The binder, an antibody Fv, covers the sheet face of the phosphocarrier protein HPr from Clostridiaceae, including the N-terminal strand, and reaches over neighbouring loops to the start of a helix. This surface mixes charged side chains with exposed hydrophobic ones.

Target sequence: MIRKEFVIRNELGLHSRAAALFVKTTNKFMSDIFIERQDEKVNAKSIMGIMALGISKNSKITIVIDGPDEMEAIKALEKVINEDLLNL

Starting design: VH: EVQLVESGGGLVQPGGSLRLSCAASGFTINNDLVHWVRQAPGKGLEWVASIDVYKGTTSYADSVKGRFTISADTSKNTAYLQMNSLRAEDTAVYYCARRRFVTDPNPGVNSHPVYWGQGTLVTVSS VL: DIQMTQSPSSLSASVGDRVTITCRASQSIGNRLAWYQQKPGKAPKLLIYSAAYLISGVPSRFSGSRSGTDFTLTISSLQPEDFATYYCQQEDLISYTWTFGQGTKVEIK

Folding the sequences together gives this model.
């Protein structure tokens, strides 16, 4: 099981097109993916769940990944958060 | 070698208290989940409690809430289960189990294994 | 709370038989189901995680599958060392709680 912290740096946070790209990425993987902001945890494959967390620019989040492709999932999410979301 | 060793089991009267220990060796528990699971004689497995050692957050089965307290001491690399107000139905073998978090994963590392101790017997009888 | 209903509670089988054990979750748990083997006086041994993925060193005669909330452990050709009790287990990644099925005792016929 992987646990990693991120700071969201893109202007939209995880809203709008940014949330859509993030959820599109999480849904590529068989692993379970959960995201935590403050003390709230949601399924990171749910667009409604992600948007309900209110993740804005400079938010700290924790991602938990568990499954057979967890290593591929964390690499893809690192790229999305640190690169792809910044280029939207 | 990765090991978990439970201790502190024994015979206790109803209403009494015991403290179980789960001593870890071959790894540090600092970024782990530790679970307690019990098994009454001739019965199935029952989850009891968990602690996220890094965050300090805990969860309990309804059957033990308010009576049992899970904790961890990272300086001793040991998790604990404090059992108060013991009842006859708490009689069981108690296992600790470790579920690891990986924070810096590498290619080819399997991070799924759950490690179990050997169990310690708790008997609650008059 | 999630309930795990495991069946049968026991079965008798001969060496070489195909054995099927089922576990039903009371609600969707995705693939967060593990299968354990336990022999008398021993701690449970993890066989399968994420519904279908064998732990390294587990014989290939063991397999797991999922259909919705129904999960199946199959032993394709039962061996003498497979006589044991089997448990399904779900893990909640929000609260980090576990729920076990009631167990299935596989006995020699």
């Amino acid at each position: 099981m992987i646990r990693k912290e991120f700071v969201i740096r893109n202007e939209l946070g995880l809203h709008s097109r940014a949330a859509a790209l993030f959820v599109k990425t999480t849904n590529k993987f068989m692993s379970d993916i959960f995201i935590e902001r403050q003390d709230e945890k949601v399924n990171a494959k749910s667009i409604m769940g992600i948007m309900a967390l209110g993740i804005s620019k400079n938010s700290k989040i924790t991602i938990v990944i568990d499954g057979p492709d967890e290593m591929e999932a964390i690499k893809a999410l690192e790229k999305v958060i640190n690169e792809d979301l910044l280029n939207l | 070698e990765v090991q978990l060793v439970e201790s502190g089991g024994g015979l206790v009267q109803p209403g009494g208290s015991l403290r179980l220990s789960c001593a870890a060796s071959g790894f540090t528990i600092n970024n782990d989940l530790v679970h307690w699971v019990r098994q009454a004689p001739g019965k199935g497995l029952e989850w009891v409690a968990s602690i996220d050692v890094y965050k300090g957050t805990t969860s309990y089965a309804d059957s033990v809430k308010g009576r049992f307290t899970i904790s961890a001491d990272t300086s001793k690399n040991t998790a604990y289960l404090q059992m108060n107000s013991l009842r006859a139905e708490d009689t069981a073998v108690y296992y600790c189990a470790r579920r690891r978090f990986v924070t810096d994963p590498n290619p080819g590392v399997n991070s799924h294994p759950v490690y179990w101790g050997q169990g310690t017997l708790v008997t609650v009888s008059s | 709370d999630i309930q795990m209903t495991q069946s049968p509670s026991s079965l008798s089988a001969s060496v070489g038989d195909r054995v099927t054990i089922t576990c039903r979750a009371s609600q969707s748990i995705g693939n967060r189901l593990a299968w354990y083997q336990q022999k008398p006086g021993k701690a449970p041994k993890l066989l399968i995680y994420s519904a279908a993925y064998l732990i390294s060193g587990v014989p290939s005669r063991f397999s797991g599958s999922r259909s919705g909330t129904d999960f199946t452990l199959t032993i394709s050709s039962l061996q003498p060392e497979d006589f044991a009790t089997y448990y399904c287990q779900q893990e909640d990644l929000i609260s980090y709680t576990w729920t076990f099925g009631q167990g299935t005792k596989v006995e020699i016929k």

Every structure and binding effect described here is computed, and none is measured. Numbering runs sequentially along each chain rather than following an antibody scheme, and binder residues are marked heavy or light. Each variant is built on, and compared with, the current lead, which at first is the starting design.

## Variant 1

Heavy Lys55 in CDR-H2 forms a salt bridge with target Glu36, while light Ser50 in CDR-L2 only grazes target Gly67 and Pro68. What do heavy K55W and light S50W do?

Prediction: Binding is improved, and this variant becomes the current lead. Heavy Trp55 hydrogen-bonds to target Glu36 and lies against residues 36 to 38. Light Trp50 covers target Ser31, Asp32 and the Asp66 to Pro68 stretch. Light Tyr96 also gains contact with target Glu36 and Lys41, though heavy Ser111 loses its hydrogen bond to target Glu70. The broad indole rings probably bury enough surface to outweigh the lost bonds, but neither can be credited alone.

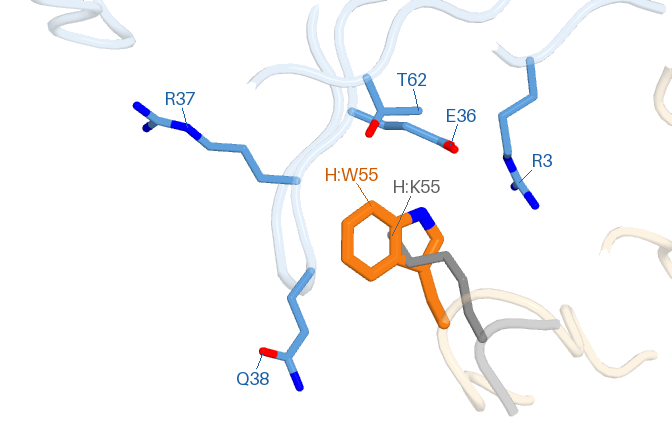
Heavy K55W near target Glu36, Arg37 and Gln38, with the old side chain gray, the new one orange and target residues blue. The close-ups each come from a single predicted structure, whose polar contacts are dashed; the text goes by what most predictions agree on, which may be fewer bonds.

## Variant 2

Light Arg32 in CDR-L1 pairs with target Asp32. Light Leu93 in CDR-L3 rests on target Met1, Asp32 and Phe34, and its backbone hydrogen-bonds to Lys41. How do light R32Y and L93V fare?

Prediction: Binding is greatly reduced, and no reliable pose emerges. Tyrosine cannot form the salt bridge and valine has less reach, so either could be responsible.

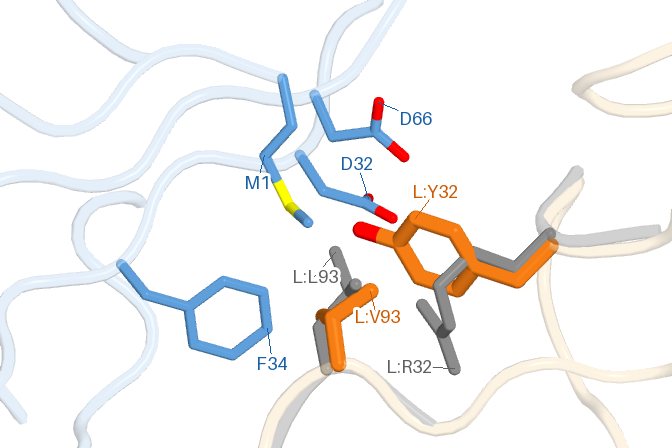
Light R32Y and L93V, overlaid on the earlier pose, near target Met1, Asp32 and Phe34.

## Variant 3

Heavy Pro107 in CDR-H3 sits against target Met71, and light Trp50 covers the region around target Gly67. What follows from heavy P107F with light W50H?

Prediction: The pair sharply reduces binding and leaves the docking uncertain. Histidine offers less surface than tryptophan, and removing proline may loosen the loop.

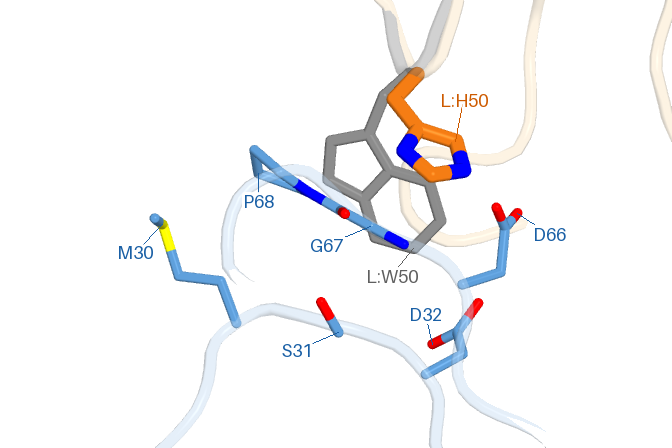
Light W50H, overlaid on the earlier pose, beside target Asp66, Gly67 and Pro68.

## Variant 4

Heavy Tyr54 in CDR-H2 lies against target Arg3, and heavy Pro107 against target Met71. What if heavy Y54G and P107D are combined?

Prediction: There is a large reduction in binding, with no dependable model of the complex. Glycine removes the ring beside the arginine, while aspartate would bring charge to a hydrophobic contact.

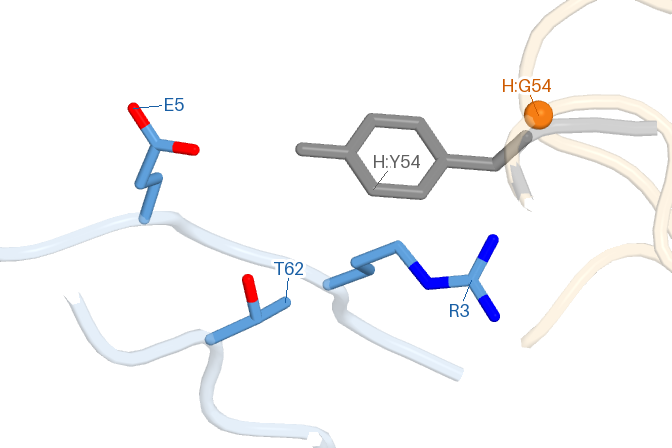
Heavy Y54G, overlaid on the earlier pose, near target Arg3 and Glu5.

## Variant 5

Heavy Phe101 in CDR-H3 nestles among target Met1, Arg3 and Val64, and light Trp50 lies over target Asp66 to Pro68. What is the effect of heavy F101V and light W50S?

Prediction: Binding is much reduced, and the binder cannot be placed with confidence. Both mutations shrink a packing surface. The starting design docks with serine at light position 50, which casts some suspicion on the loss of heavy Phe101.

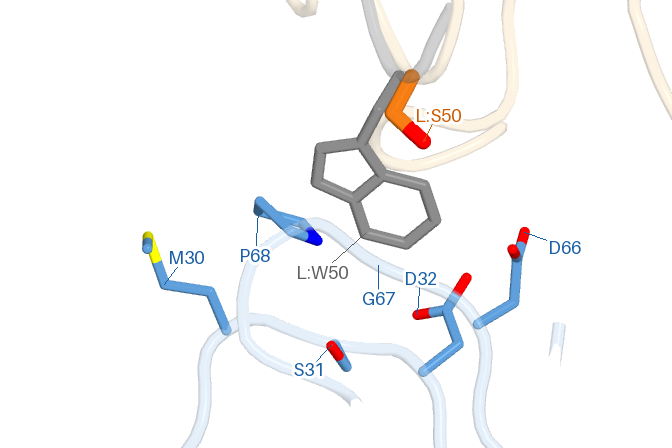
Light W50S, overlaid on the earlier pose, near target Asp32, Asp66 and Pro68.

## Variant 6

Heavy Asp52 in CDR-H2 forms a salt bridge with target Arg3 but also lies near the like-charged Glu36. Heavy Tyr54 touches the same arginine. Where do heavy D52S and Y54P lead?

Prediction: Binding is reduced by a wide margin, and the pose is unresolved. Any relief from repulsion seems too small to offset taking both a countercharge and a ring away from target Arg3.

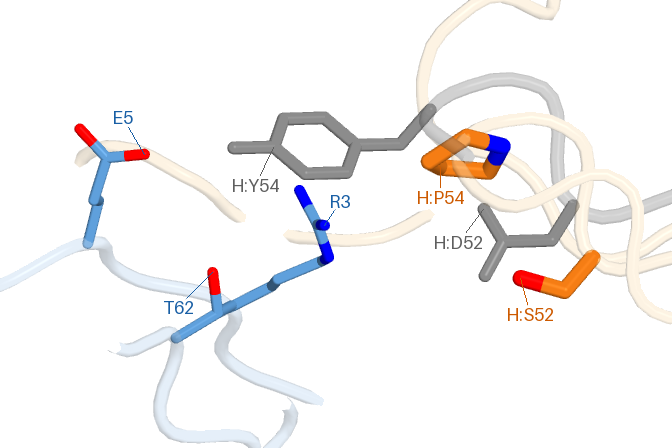
Heavy D52S and Y54P near target Arg3, Glu5 and Thr62.

## Variant 7

Heavy Tyr54 contacts target Arg3, and light Tyr53 in CDR-L2 rests on target Pro68. What comes of heavy Y54F and light Y53L?

Prediction: The variant shows strongly reduced binding and no trustworthy pose. The hydroxyl of heavy Tyr54 may matter, or leucine may replace a ring against proline poorly.

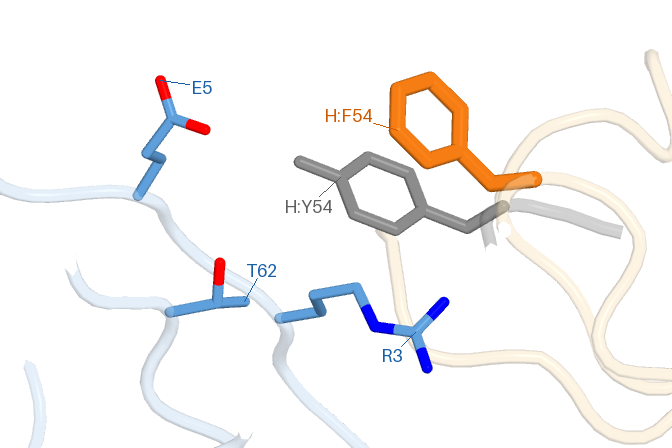
Heavy Y54F, overlaid on the earlier pose, beside target Arg3 and Glu5.

## Variant 8

Heavy Asp52 pairs with target Arg3. Heavy Arg99 in CDR-H3 pairs with target Asp66 and leans on Met1. How do heavy D52Q and R99W affect binding?

Prediction: It is severely reduced, with no clear docking. Neither replacement is charged, so the lost salt bridges are a likely cause, and the bulky tryptophan may also crowd the site.

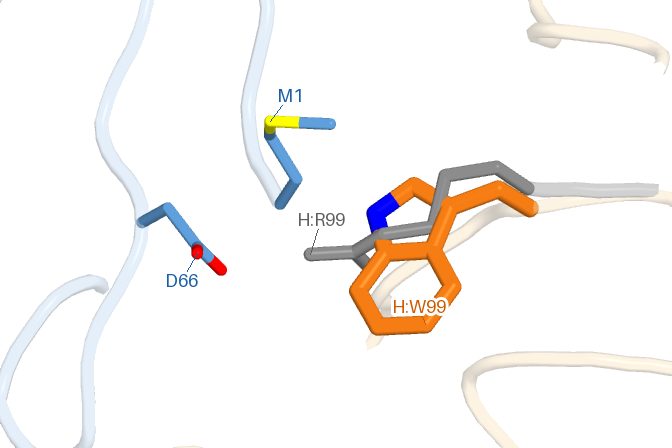
Heavy R99W, overlaid on the earlier pose, near target Met1 and Asp66.

## Variant 9

Heavy Asn106 in CDR-H3 only brushes target Met71, as framework residue light Tyr49 does target Pro68. What happens with heavy N106F and light Y49L?

Prediction: Binding is far lower, and no convincing pose is found. Such faint contacts do not explain the result, though these residues might support nearby loops.

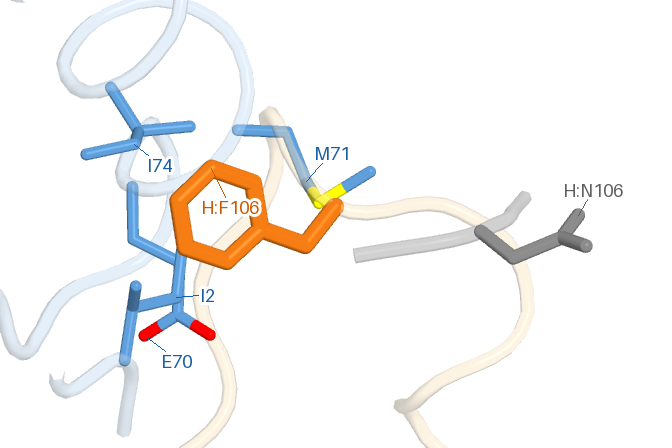
Heavy N106F, overlaid on the earlier pose, near target Ile2, Met71 and Ile74.

## Variant 10

Heavy Tyr54 flanks target Arg3, and light Arg32 balances the charge of target Asp32. What do heavy Y54Q and light R32M bring?

Prediction: They greatly reduce binding, and the arrangement of the complex is uncertain. Glutamine keeps polarity without the ring, and methionine keeps length without the charge, so each may lack something needed.

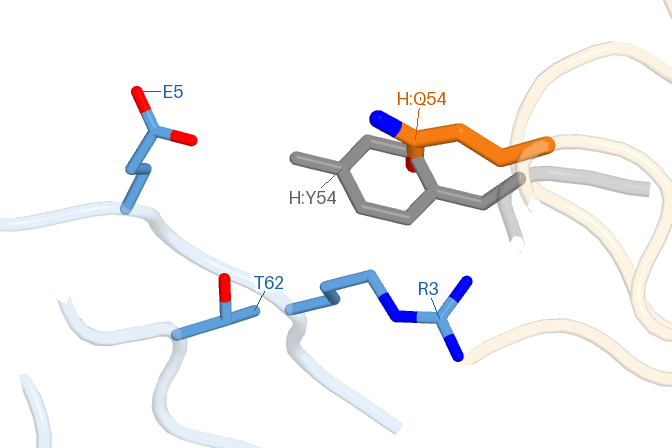
Heavy Y54Q, overlaid on the earlier pose, near target Arg3 and Glu5.

## Variant 11

Heavy Leu33 in CDR-H1 hardly reaches target Met1, while light Arg32 forms its salt bridge with target Asp32. How does the design respond to heavy L33M and light R32K?

Prediction: A steep reduction in binding follows, without a reliable pose. Lysine keeps the charge, so the reach and flat guanidinium group of arginine may matter, unless the methionine is to blame.

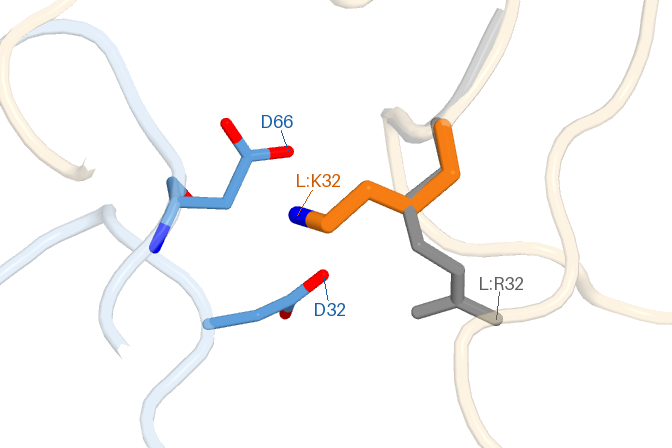
Light R32K, overlaid on the earlier pose, beside target Asp32 and Asp66.

## Variant 12

Heavy Ile29 in CDR-H1 has no lasting contact with the target, and light Ile94 in CDR-L3 rests on target Phe34. What results from heavy I29L and light I94F?

Prediction: With improved binding, this variant takes over as the current lead. Light Phe94 lies against both target Phe34 and Lys41, and heavy Thr103 gains a hydrogen bond to the backbone of target Arg3. A ring plausibly suits this aromatic patch and the lysine's hydrocarbon stem. Heavy Leu29 stays clear of the target, but could contribute indirectly.

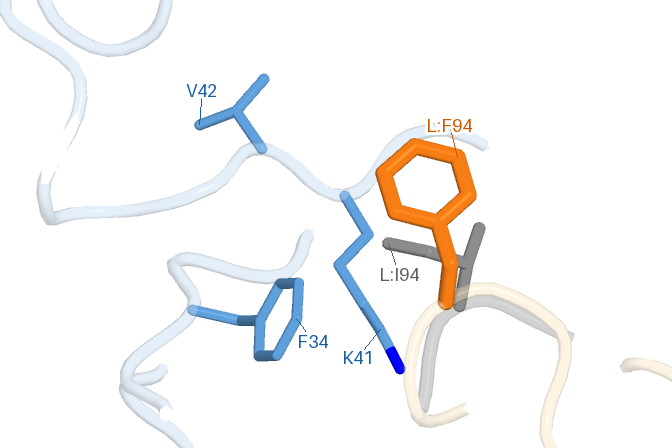
Light I94F beside target Phe34, Lys41 and Val42.

## Variant 13

Heavy Phe101 sits among target Met1, Arg3 and Val64, and light Arg32 both touches and pairs with target Asp32. What about heavy F101D with light R32E?

Prediction: Binding is drastically reduced, and no pose is credible. Aspartate would put charge into a largely hydrophobic contact, while glutamate would turn attraction to target Asp32 into repulsion.

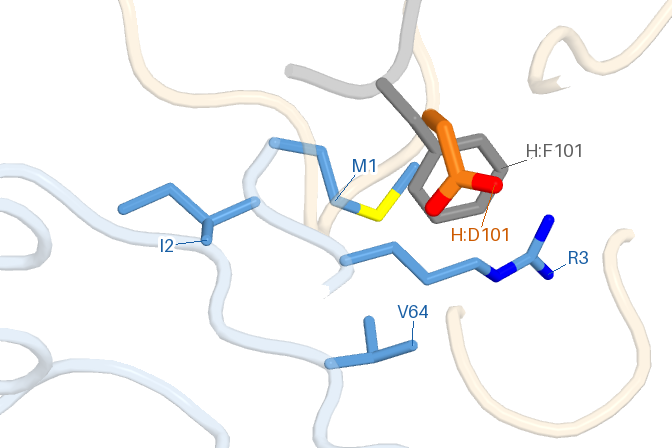
Heavy F101D, overlaid on the earlier pose, among target Met1, Arg3 and Val64.

## Variant 14

Heavy Asp52 lies between target Arg3 and Glu36, and light Arg32 pairs with target Asp32. How do heavy D52R and light R32F turn out?

Prediction: Much reduced binding accompanies an undetermined pose. The new arginine might attract target Glu36 but would repel Arg3, and phenylalanine gives up the other salt bridge.

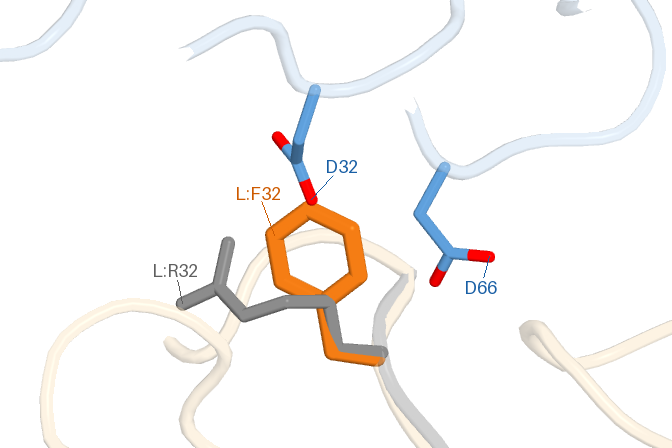
Light R32F, overlaid on the earlier pose, near target Asp32 and Asp66.

## Variant 15

Heavy Asn31 in CDR-H1 hydrogen-bonds to target Arg3, and heavy Pro105 in CDR-H3 fits against target Ile2 and Met71. What changes with heavy N31E and P105F?

Prediction: Binding is greatly reduced. Heavy Glu31 makes a backbone hydrogen bond with target Arg3 but no salt bridge, and heavy Phe105 only skims target Met71. Although heavy Phe101 gains contact with target Ile2, heavy Val102 and Thr103 lose their bonds to the Arg3 backbone, and heavy Asp104 loses a salt bridge with target Lys4. This suggests that CDR-H3 shifts along the strand edge, perhaps because proline set its shape.

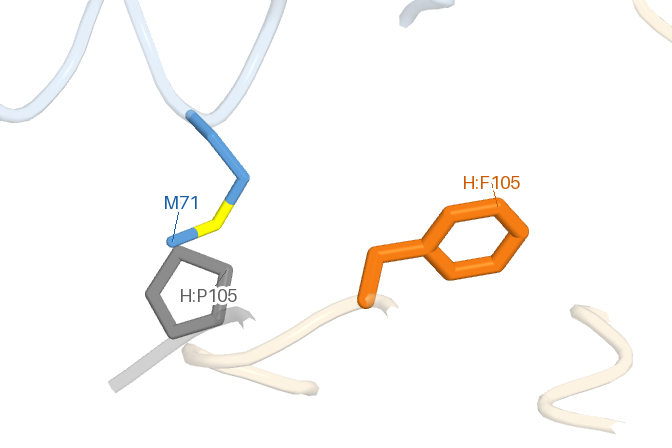
Heavy P105F near target Met71, with the earlier binder overlaid on the new pose.

## Variant 16

Light Gly30 and Asn31 in CDR-L1 make no persistent contact with the target. What do light G30Y and N31Y do there?

Prediction: The mutations improve binding and are kept in the current lead. Light Tyr30 just reaches target Met30, while light Tyr31 makes no stable contact. Light Trp50 trades target Ser31 and Asp32 for contact with Glu70 and a hydrogen bond to Asp66, and light Leu93 gains contact with target Met1. The benefit therefore seems indirect, perhaps through repositioned neighbours.

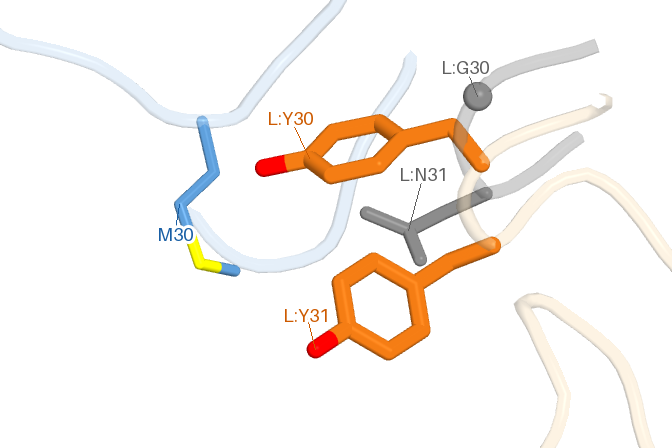
Light G30Y and N31Y near target Met30.

## Variant 17

Heavy Leu33 grazes target Met1, and heavy Val102 in CDR-H3 makes backbone-to-backbone hydrogen bonds with target Met1 and Arg3. What is the outcome of heavy L33F and V102R?

Prediction: Binding is reduced, so the current lead stands. Heavy Phe33 scarcely meets target Arg3. Heavy Arg102 gains a salt bridge with target Glu70 and touches Ile2 and Met71, but keeps its backbone pairing only with Met1. Heavy Thr103, Asp104 and Pro105 lose their contacts with target Arg3, Lys4 and Ile2 respectively, while heavy Phe101 picks up Ile2. The gains apparently do not repay a looser fit along the strand.

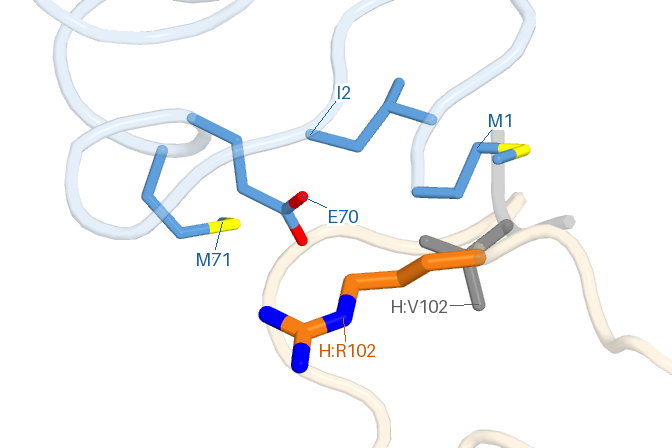
Heavy V102R among target Met1, Ile2, Glu70 and Met71.

## The design and its target

The best design overall is variant 16, carrying heavy I29L and K55W with light G30Y, N31Y, S50W and I94F. Its predicted binding is greatly improved over the start, and its interface is modelled with confidence.

Final design: VH: EVQLVESGGGLVQPGGSLRLSCAASGFTLNNDLVHWVRQAPGKGLEWVASIDVYWGTTSYADSVKGRFTISADTSKNTAYLQMNSLRAEDTAVYYCARRRFVTDPNPGVNSHPVYWGQGTLVTVSS VL: DIQMTQSPSSLSASVGDRVTITCRASQSIYYRLAWYQQKPGKAPKLLIYWAAYLISGVPSRFSGSRSGTDFTLTISSLQPEDFATYYCQQEDLFSYTWTFGQGTKVEIK

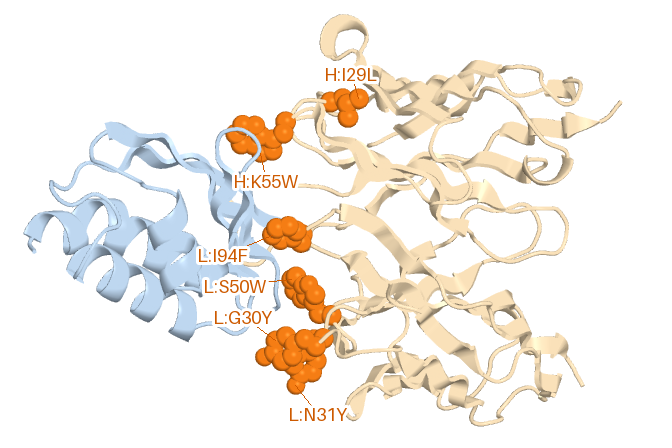
The whole final complex, with the target pale blue, the binder pale orange and side chains that differ from the start as orange spheres.

Because mutations come in pairs, preferences at single positions remain inferences. The predictions favor a CDR-H3 that follows the target's N-terminal strand, with backbone pairing from heavy Val102, a ring at heavy Phe101, an acid at heavy Asp104 facing target Lys4, and compact heavy Pro105 and Pro107 against target Met71.

They also favor keeping complementary charges: heavy Asp52 for target Arg3, heavy Arg99 for target Asp66 and light Arg32 for target Asp32. Heavy Asn31 and Tyr54 further surround target Arg3, and in the final model that tyrosine also hydrogen-bonds to target Glu5.

Around this core, large aromatics are favored: heavy Trp55 over target Glu36, light Trp50 and Tyr53 at target Pro68, and light Phe94 beside light Leu93 on target Phe34. Tyrosines at light positions 30 and 31 appear to help indirectly. The predictions argue against removing or reversing the core charges, shrinking the contacting rings, or adding bulk that pulls CDR-H3 away from the target's strand.